Client: The target is an acylphosphatase from Ligilactobacillus: MFESLVKKLQKIYLHSSVTTVPIPDFKETAPERRRILFTGIVQGVGFRYQAKLLADRLFLSGWVKNLPNGQVEMVVQGAPEKIDFLISQMQHTGRIKISRIQTHLLEVDWTEAGFKILS

The starting design is a 76-residue minibinder: SENQKKIAELRVLSDAVEALFRGLFGQTGDAYKANAGDKDMKAFLIDVYAALNRQHTLIDTPISDRIEELEDEDAQ

Computed backbone of the complex, before any changes:
Amino acid sequence: MFESLVKKLQKIYLHSSVTTVPIPDFKETAPERRRILFTGIVQGVGFRYQAKLLADRLFLSGWVKNLPNGQVEMVVQGAPEKIDFLISQMQHTGRIKISRIQTHLLEVDWTEAGFKILS
Amino acid sequence: SENQKKIAELRVLSDAVEALFRGLFGQTGDAYKANAGDKDMKAFLIDVYAALNRQHTLIDTPISDRIEELEDEDAQ
């Protein structure tokens, strides 16, 4: 109840901060699909919510989920410069601390739409 | 409940939107692959893909937000 209100207020502040990040005018280029593993202080710190908000503003598709081992897994598709920007913004948020990023290229899935948080 | 009925209706709409866009994305991808040697057609189809992504996000977000709002009301 009180904890729920605190989490709600924290989500509102994060939402405001992320939605005001300036988005560069990216040239539309051929999409790339990446599987990315994030290691560090990445769970319980708003990582997935921030990724969702940024991915939507960048019009990227894919998903993000917490792994049992404490990592965050992301599959993201779109213009490479937009993906690079997303990753850069995840590294510049104060509560999130990324110590390692592992990237693997996947085949483009032209039928994939939207960006989702998976449980 | 009343909200569960509304949620079910919005999910039917969401499913229809997803099916439509999956078809549009698939056709765009097929055209992109078929034009591998045509630089101008590839650039145009990348623009089409980008436009489809923008429209999908702009349509899906309000539907998803409304479903979440109704679910939150039921949880209170």

How does it sit?

Consultant: The structures and outcomes here are all computed, not measured. On binder helix 1, F25 lies against target T111 and A113, and Y32 against target W110. On helix 2, I46 covers target E28, T29 and A30, while Y49 meets target P31 and W110 and hydrogen-bonds to Q77. Binder A50 touches target E28, and R54 forms a salt bridge with that glutamate while leaning on target F59. Binder H56 reaches target A113, and T57 rests on target D56 and F59.

Client: Is R22->L/R54->D favourable for binding?

Consultant: No, it is predicted to be highly unfavourable, with no reliable placement of the binder. R22 only grazed target T111, whereas R54 paired with target E28. An aspartate could repel that glutamate, though neither change is isolated.

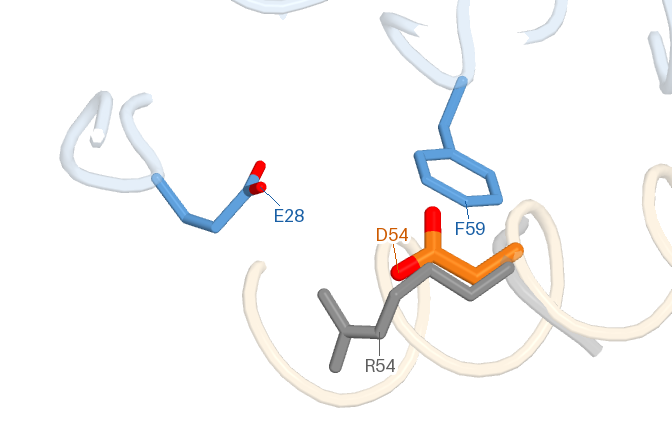
R54->D is shown with target E28 and F59, with the old side chain gray, the new orange and the target's residues blue. Throughout, dashed lines are the polar contacts of just the one model drawn; the text goes by what most predictions agree on, which may be fewer bonds.

Client: True or false: F25->E/Y49->I would boost affinity.

Consultant: False; predicted affinity falls sharply, and no convincing bound arrangement emerges. The variant removes rings that covered target P31, W110, T111 and A113, and the hydroxyl that bonded to Q77. Either change could be responsible.

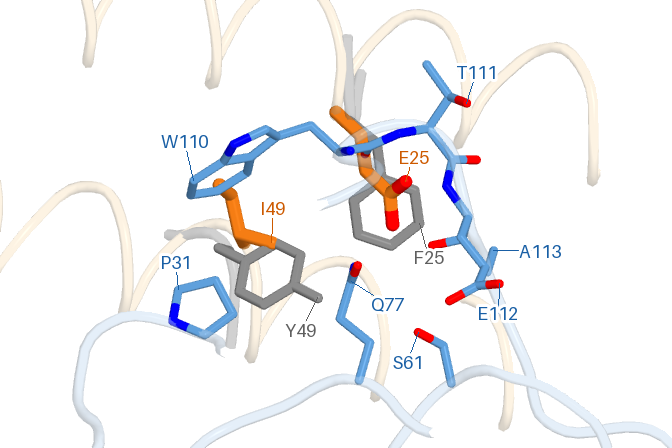
F25->E/Y49->I is overlaid on the earlier pose, beside target P31, Q77, W110, T111 and A113.

Client: Does H56->Y impair binding?

Consultant: No, it greatly improves predicted binding and becomes the current lead. Histidine touched target A113; tyrosine also reaches G114, so the larger ring probably covers this loop better. Elsewhere, binder E18 gains a salt bridge with target K116, R22 bonds to the backbone of target T111, and F25 meets target E112.

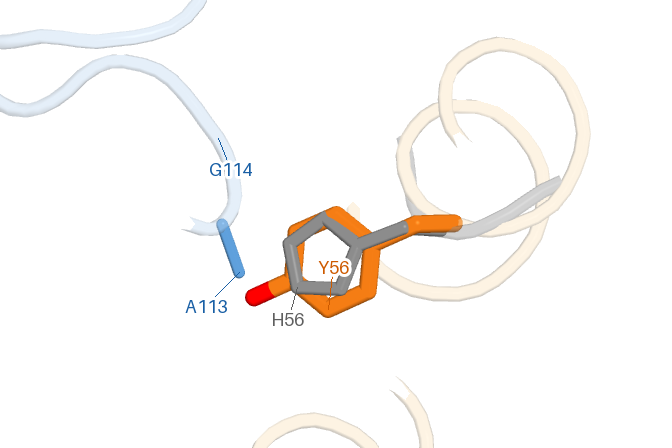
H56->Y is shown with target A113 and G114.

Client: Explain what F25->K/T28->V does to binding.

Consultant: It enhances modelled binding, and both changes join the current lead. K25 keeps contact with target T111 and trades the ring's packing on E112 and A113 for a hydrogen bond to the E112 backbone, a plausible partner for lysine. Binder position 28 has no stable contact before or after, but may still contribute. Binder I46 gains target W110, while R22 loses its backbone bond.

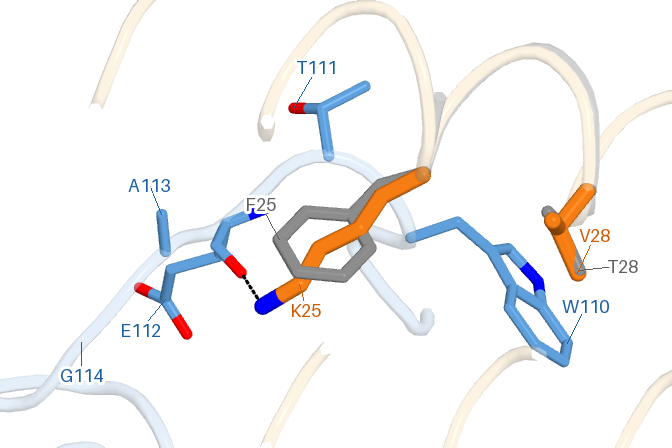
F25->K/T28->V is shown with the target loop from W110 to G114.

Client: Does the binder do better with R54->K/E68->D?

Consultant: No, predicted binding is about the same, so the current lead stays. K54 still leans on target F59, but the salt bridges from binder 54 to target E28 and binder 68 to target K11 disappear. Neither seems essential.

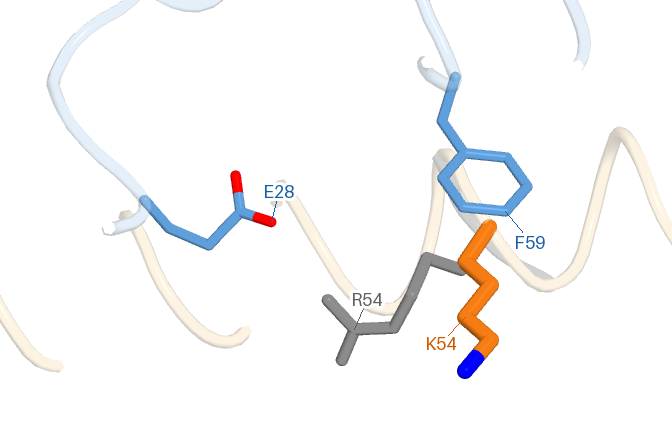
R54->K is shown with target E28 and F59.

Client: Does D47->Q/N53->S bind more tightly or more loosely than the current lead?

Consultant: More tightly, by prediction, and both changes are carried forward. On helix 2, D47 merely brushed target E28, whereas Q47 hydrogen-bonds to its backbone. Removing a negative charge near that glutamate may also help. S53 only skims target F59, as asparagine did, and binder K25 adds a bond to the backbone of target A113. The credit belongs to the pair.

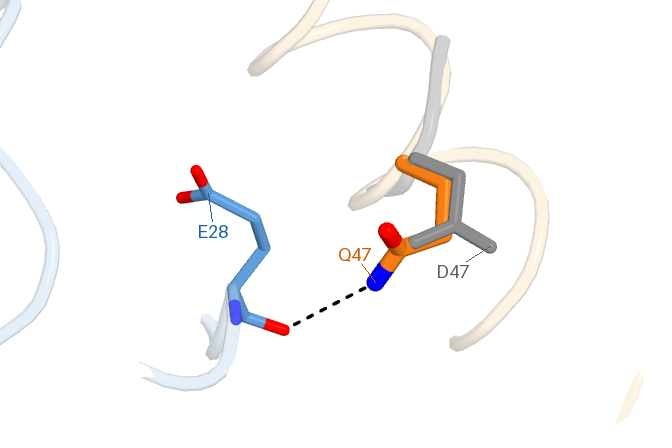
D47->Q is shown with target E28.

Client: Is R22->E/R54->K favourable?

Consultant: It is predicted to be neutral and is not kept. In the current lead, R22 hydrogen-bonds to target T111; glutamate touches it without that bond. K54 again keeps target F59 and loses the E28 salt bridge.

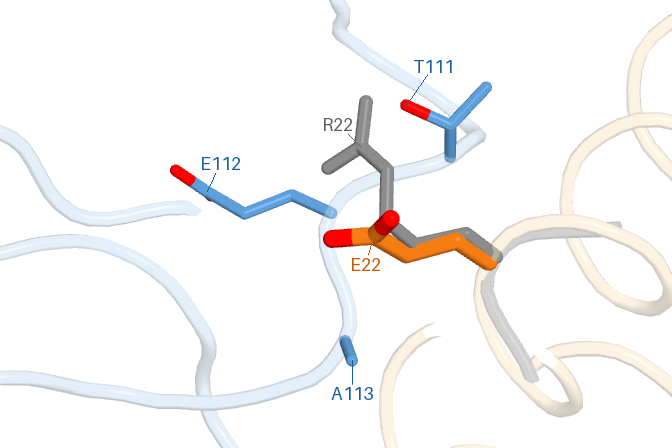
R22->E is shown with target T111, E112 and A113.

Client: True or false: G29->M/Q76->W would raise affinity.

Consultant: False; computed affinity goes down. M29 presses on target W110, which glycine hardly reached. At the binder's tail, W76 lies against target M1, L5 and K8, where glutamine only grazed K8. These added contacts don't explain the decline.

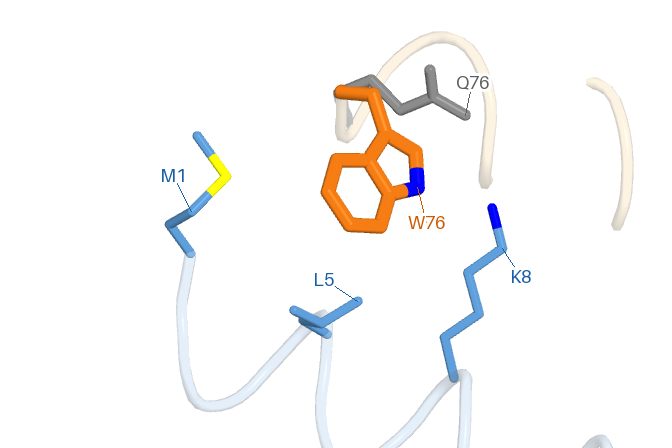
Q76->W is shown with target M1, L5 and K8.

Client: Does Y56->P/T61->K impair binding?

Consultant: Yes, predicted binding is severely impaired. P56 loses target A113 and G114, and K61 loses a faint contact with target D56. Binder E18, R22 and K25 each lose a polar link, and R54 approaches the like-charged target K82. Proline may distort helix 2, though it is not tried alone.

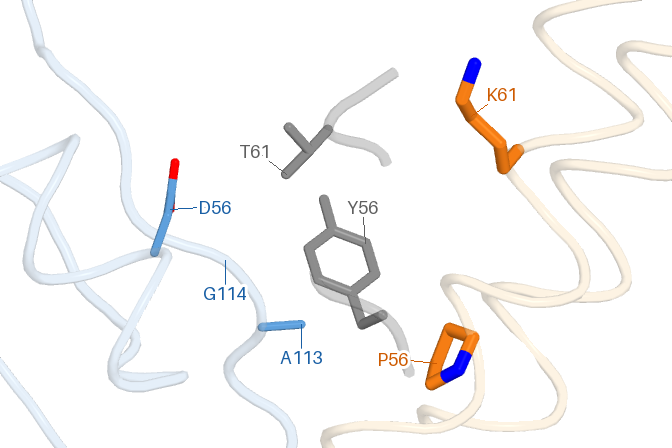
Y56->P/T61->K is shown with target D56, A113 and G114.

Client: Explain what Y32->F does.

Consultant: It leaves predicted binding essentially unchanged. Either ring rests on target W110, suggesting that the hydroxyl adds little. The current lead keeps tyrosine.

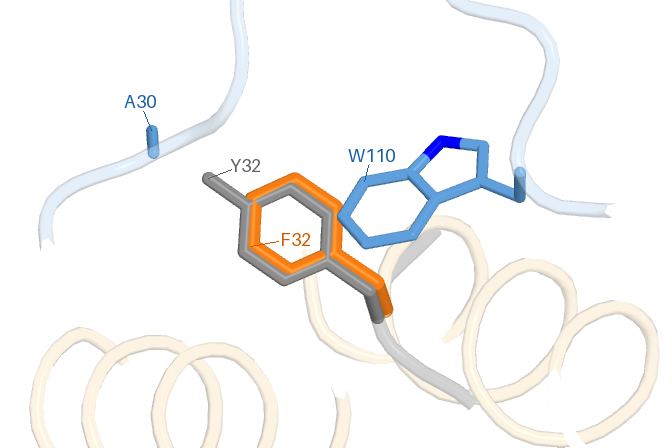
Y32->F is shown with target A30 and W110.

Client: Is binding better with P62->A?

Consultant: No, it is expected to be about the same. Neither residue at this helix 2 position makes lasting contact with the target.

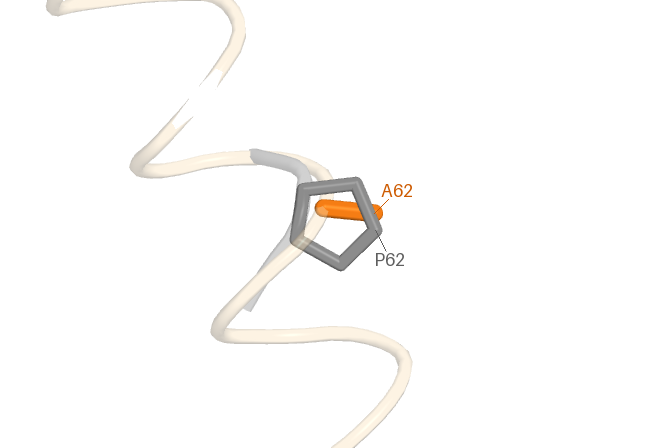
P62->A is shown with no target residue near enough to draw.

Client: Does G29->V bind more tightly or more loosely than the current lead?

Consultant: Far more loosely, in the prediction. Valine pushes against target W110, which glycine scarcely touched. Binder Y49 swaps its bond to target Q77 for one to the W110 backbone, and K25 loses its bond to target A113. Together with the methionine variant, this suggests that helix 1 needs to leave room here.

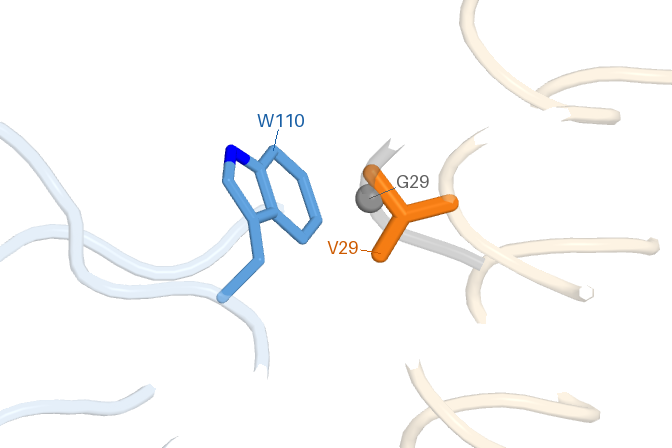
G29->V is shown with target W110.

Client: Is G26->Y/S53->F favourable?

Consultant: No, it is computed to be strongly unfavourable. Both small residues made only glancing contacts. Now Y26 meets target T111 and F53 meets target F59, L60 and S61, while binder K25 loses its bond to target A113. Either ring may wedge the surfaces apart.

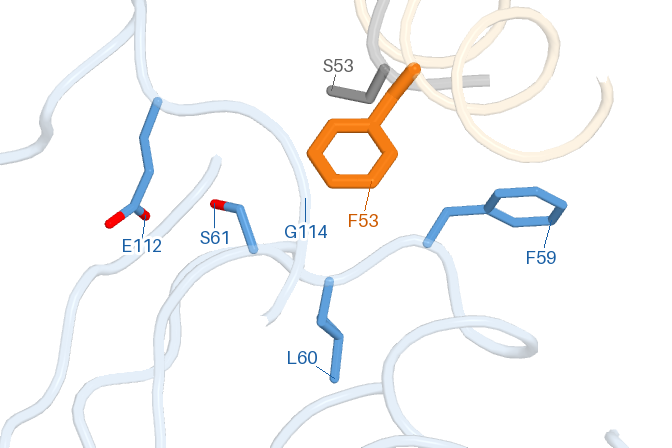
S53->F is shown with target F59, L60 and S61.

Client: True or false: E68->D would boost affinity.

Consultant: False; predicted affinity stays level. The shorter side chain loses the salt bridge to target K11, which again appears dispensable.

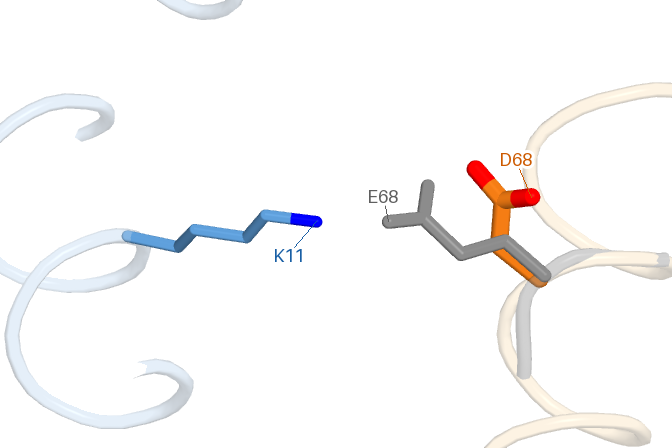
E68->D is shown with target K11.

Client: Does E68->K impair binding?

Consultant: No, modelled binding is left intact, although a positive charge now sits near target K11 in place of the salt bridge. Flexible lysines and surrounding water may soften the repulsion.

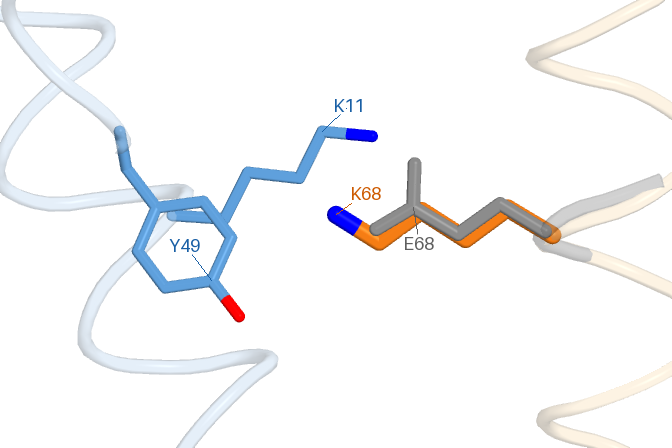
E68->K is shown with the target's K11 and Y49.

Client: Explain what Y32->W does.

Consultant: It leaves expected binding about where it was. Tryptophan keeps target W110 and adds A30 without evident benefit, so all three aromatics seem to serve.

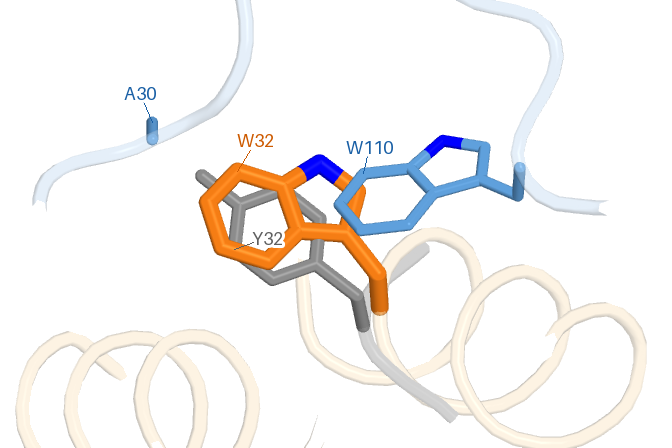
Y32->W is shown with target A30 and W110.

Client: Is binding better with Q47->H/Y56->T?

Consultant: No, it is predicted to be worse. H47 loses the backbone bond to target E28, T56 touches target A113 but not G114, and binder K25 loses its A113 bond. That fits the earlier benefit of tyrosine, though both changes may contribute.

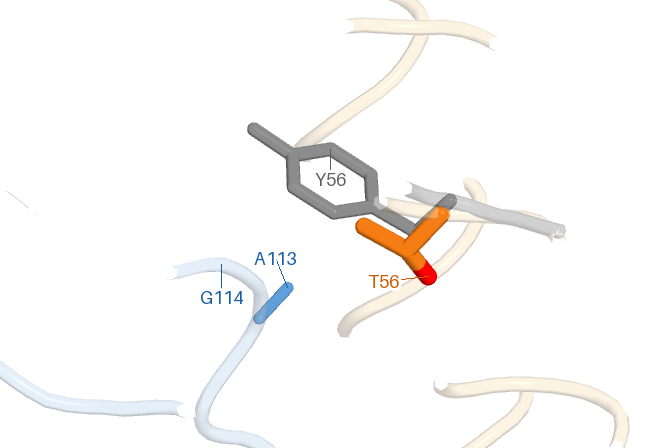
Y56->T is shown with target A113 and G114.

Client: Does K25->L/A50->H bind more tightly or more loosely than the current lead?

Consultant: Neither; it is modelled to bind about as well. L25 replaces backbone bonds to target E112 and A113 with packing against T111 and A113. H50 keeps alanine's contact with target E28, bonds to the backbone of E28 and T29, and touches A79. Binder V28 meets target W110, while R54 nears the positive target K82. Gains and losses may cancel.

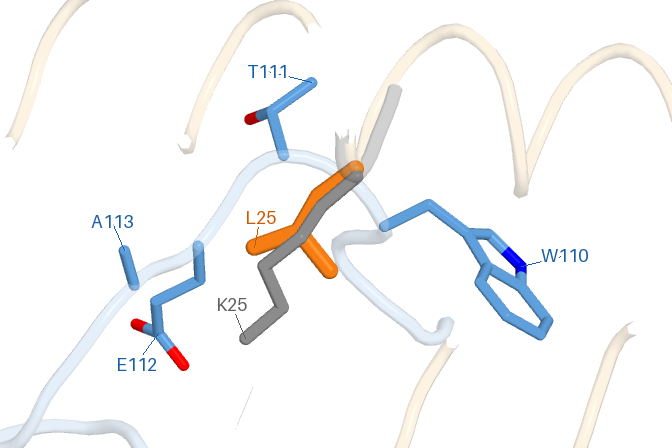
K25->L is shown with target W110, T111, E112 and A113.

Client: Is K33->Y favourable?

Consultant: The prediction is neutral. Lysine hardly reached target W110, whereas tyrosine lies against it and forms a hydrogen bond. The contacts don't reveal why that brings no gain.

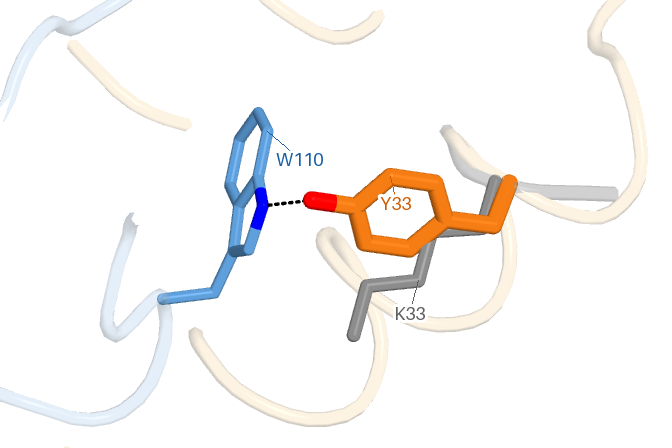
K33->Y is shown with target W110.

Client: Which design comes out best overall?

Consultant: The one carrying F25->K/T28->V/D47->Q/N53->S/H56->Y, with a confidently modelled interface and far better predicted binding than the start: SENQKKIAELRVLSDAVEALFRGLKGQVGDAYKANAGDKDMKAFLIQVYAALSRQYTLIDTPISDRIEELEDEDAQ

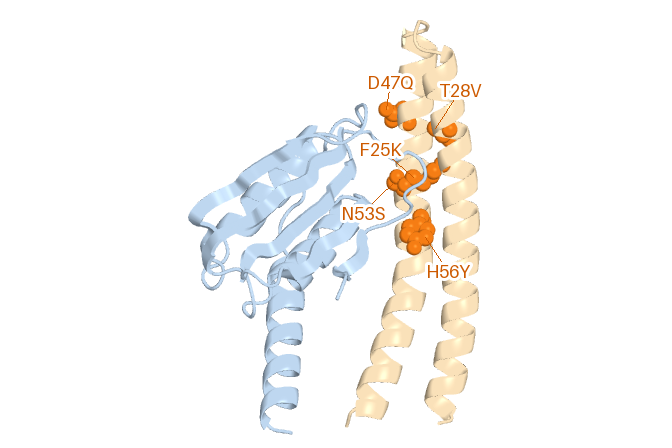
The final complex is shown with the target pale blue, the binder pale orange and the changed side chains as orange spheres.

Client: What does this target want from a binder?

Consultant: The predictions favour two helices that engage the target's loops at E28 to P31 and W110 to G114, along with F59. The clearest gain is tyrosine at binder 56, covering target A113 and G114. Side chains that hydrogen-bond to the target's backbone, K25 and Q47, are favoured alongside V28 and S53, though their individual shares are unknown.

They also favour keeping binder Y49 against target P31, Q77 and W110, hydrophobic I46 against target E28 to A30, and an aromatic at binder 32 beside target W110. At binder 54, either arginine or lysine can lie along target F59. Binder 62 and 68 tolerate the changes tried.

They argue against bulk at binder 29 and, from paired changes only, against large rings at 26 and 53, acids at 25 and 54, and proline or threonine at 56. Extra contacts alone do not ensure better predicted binding, and small residues seem valuable where they let the helices sit close.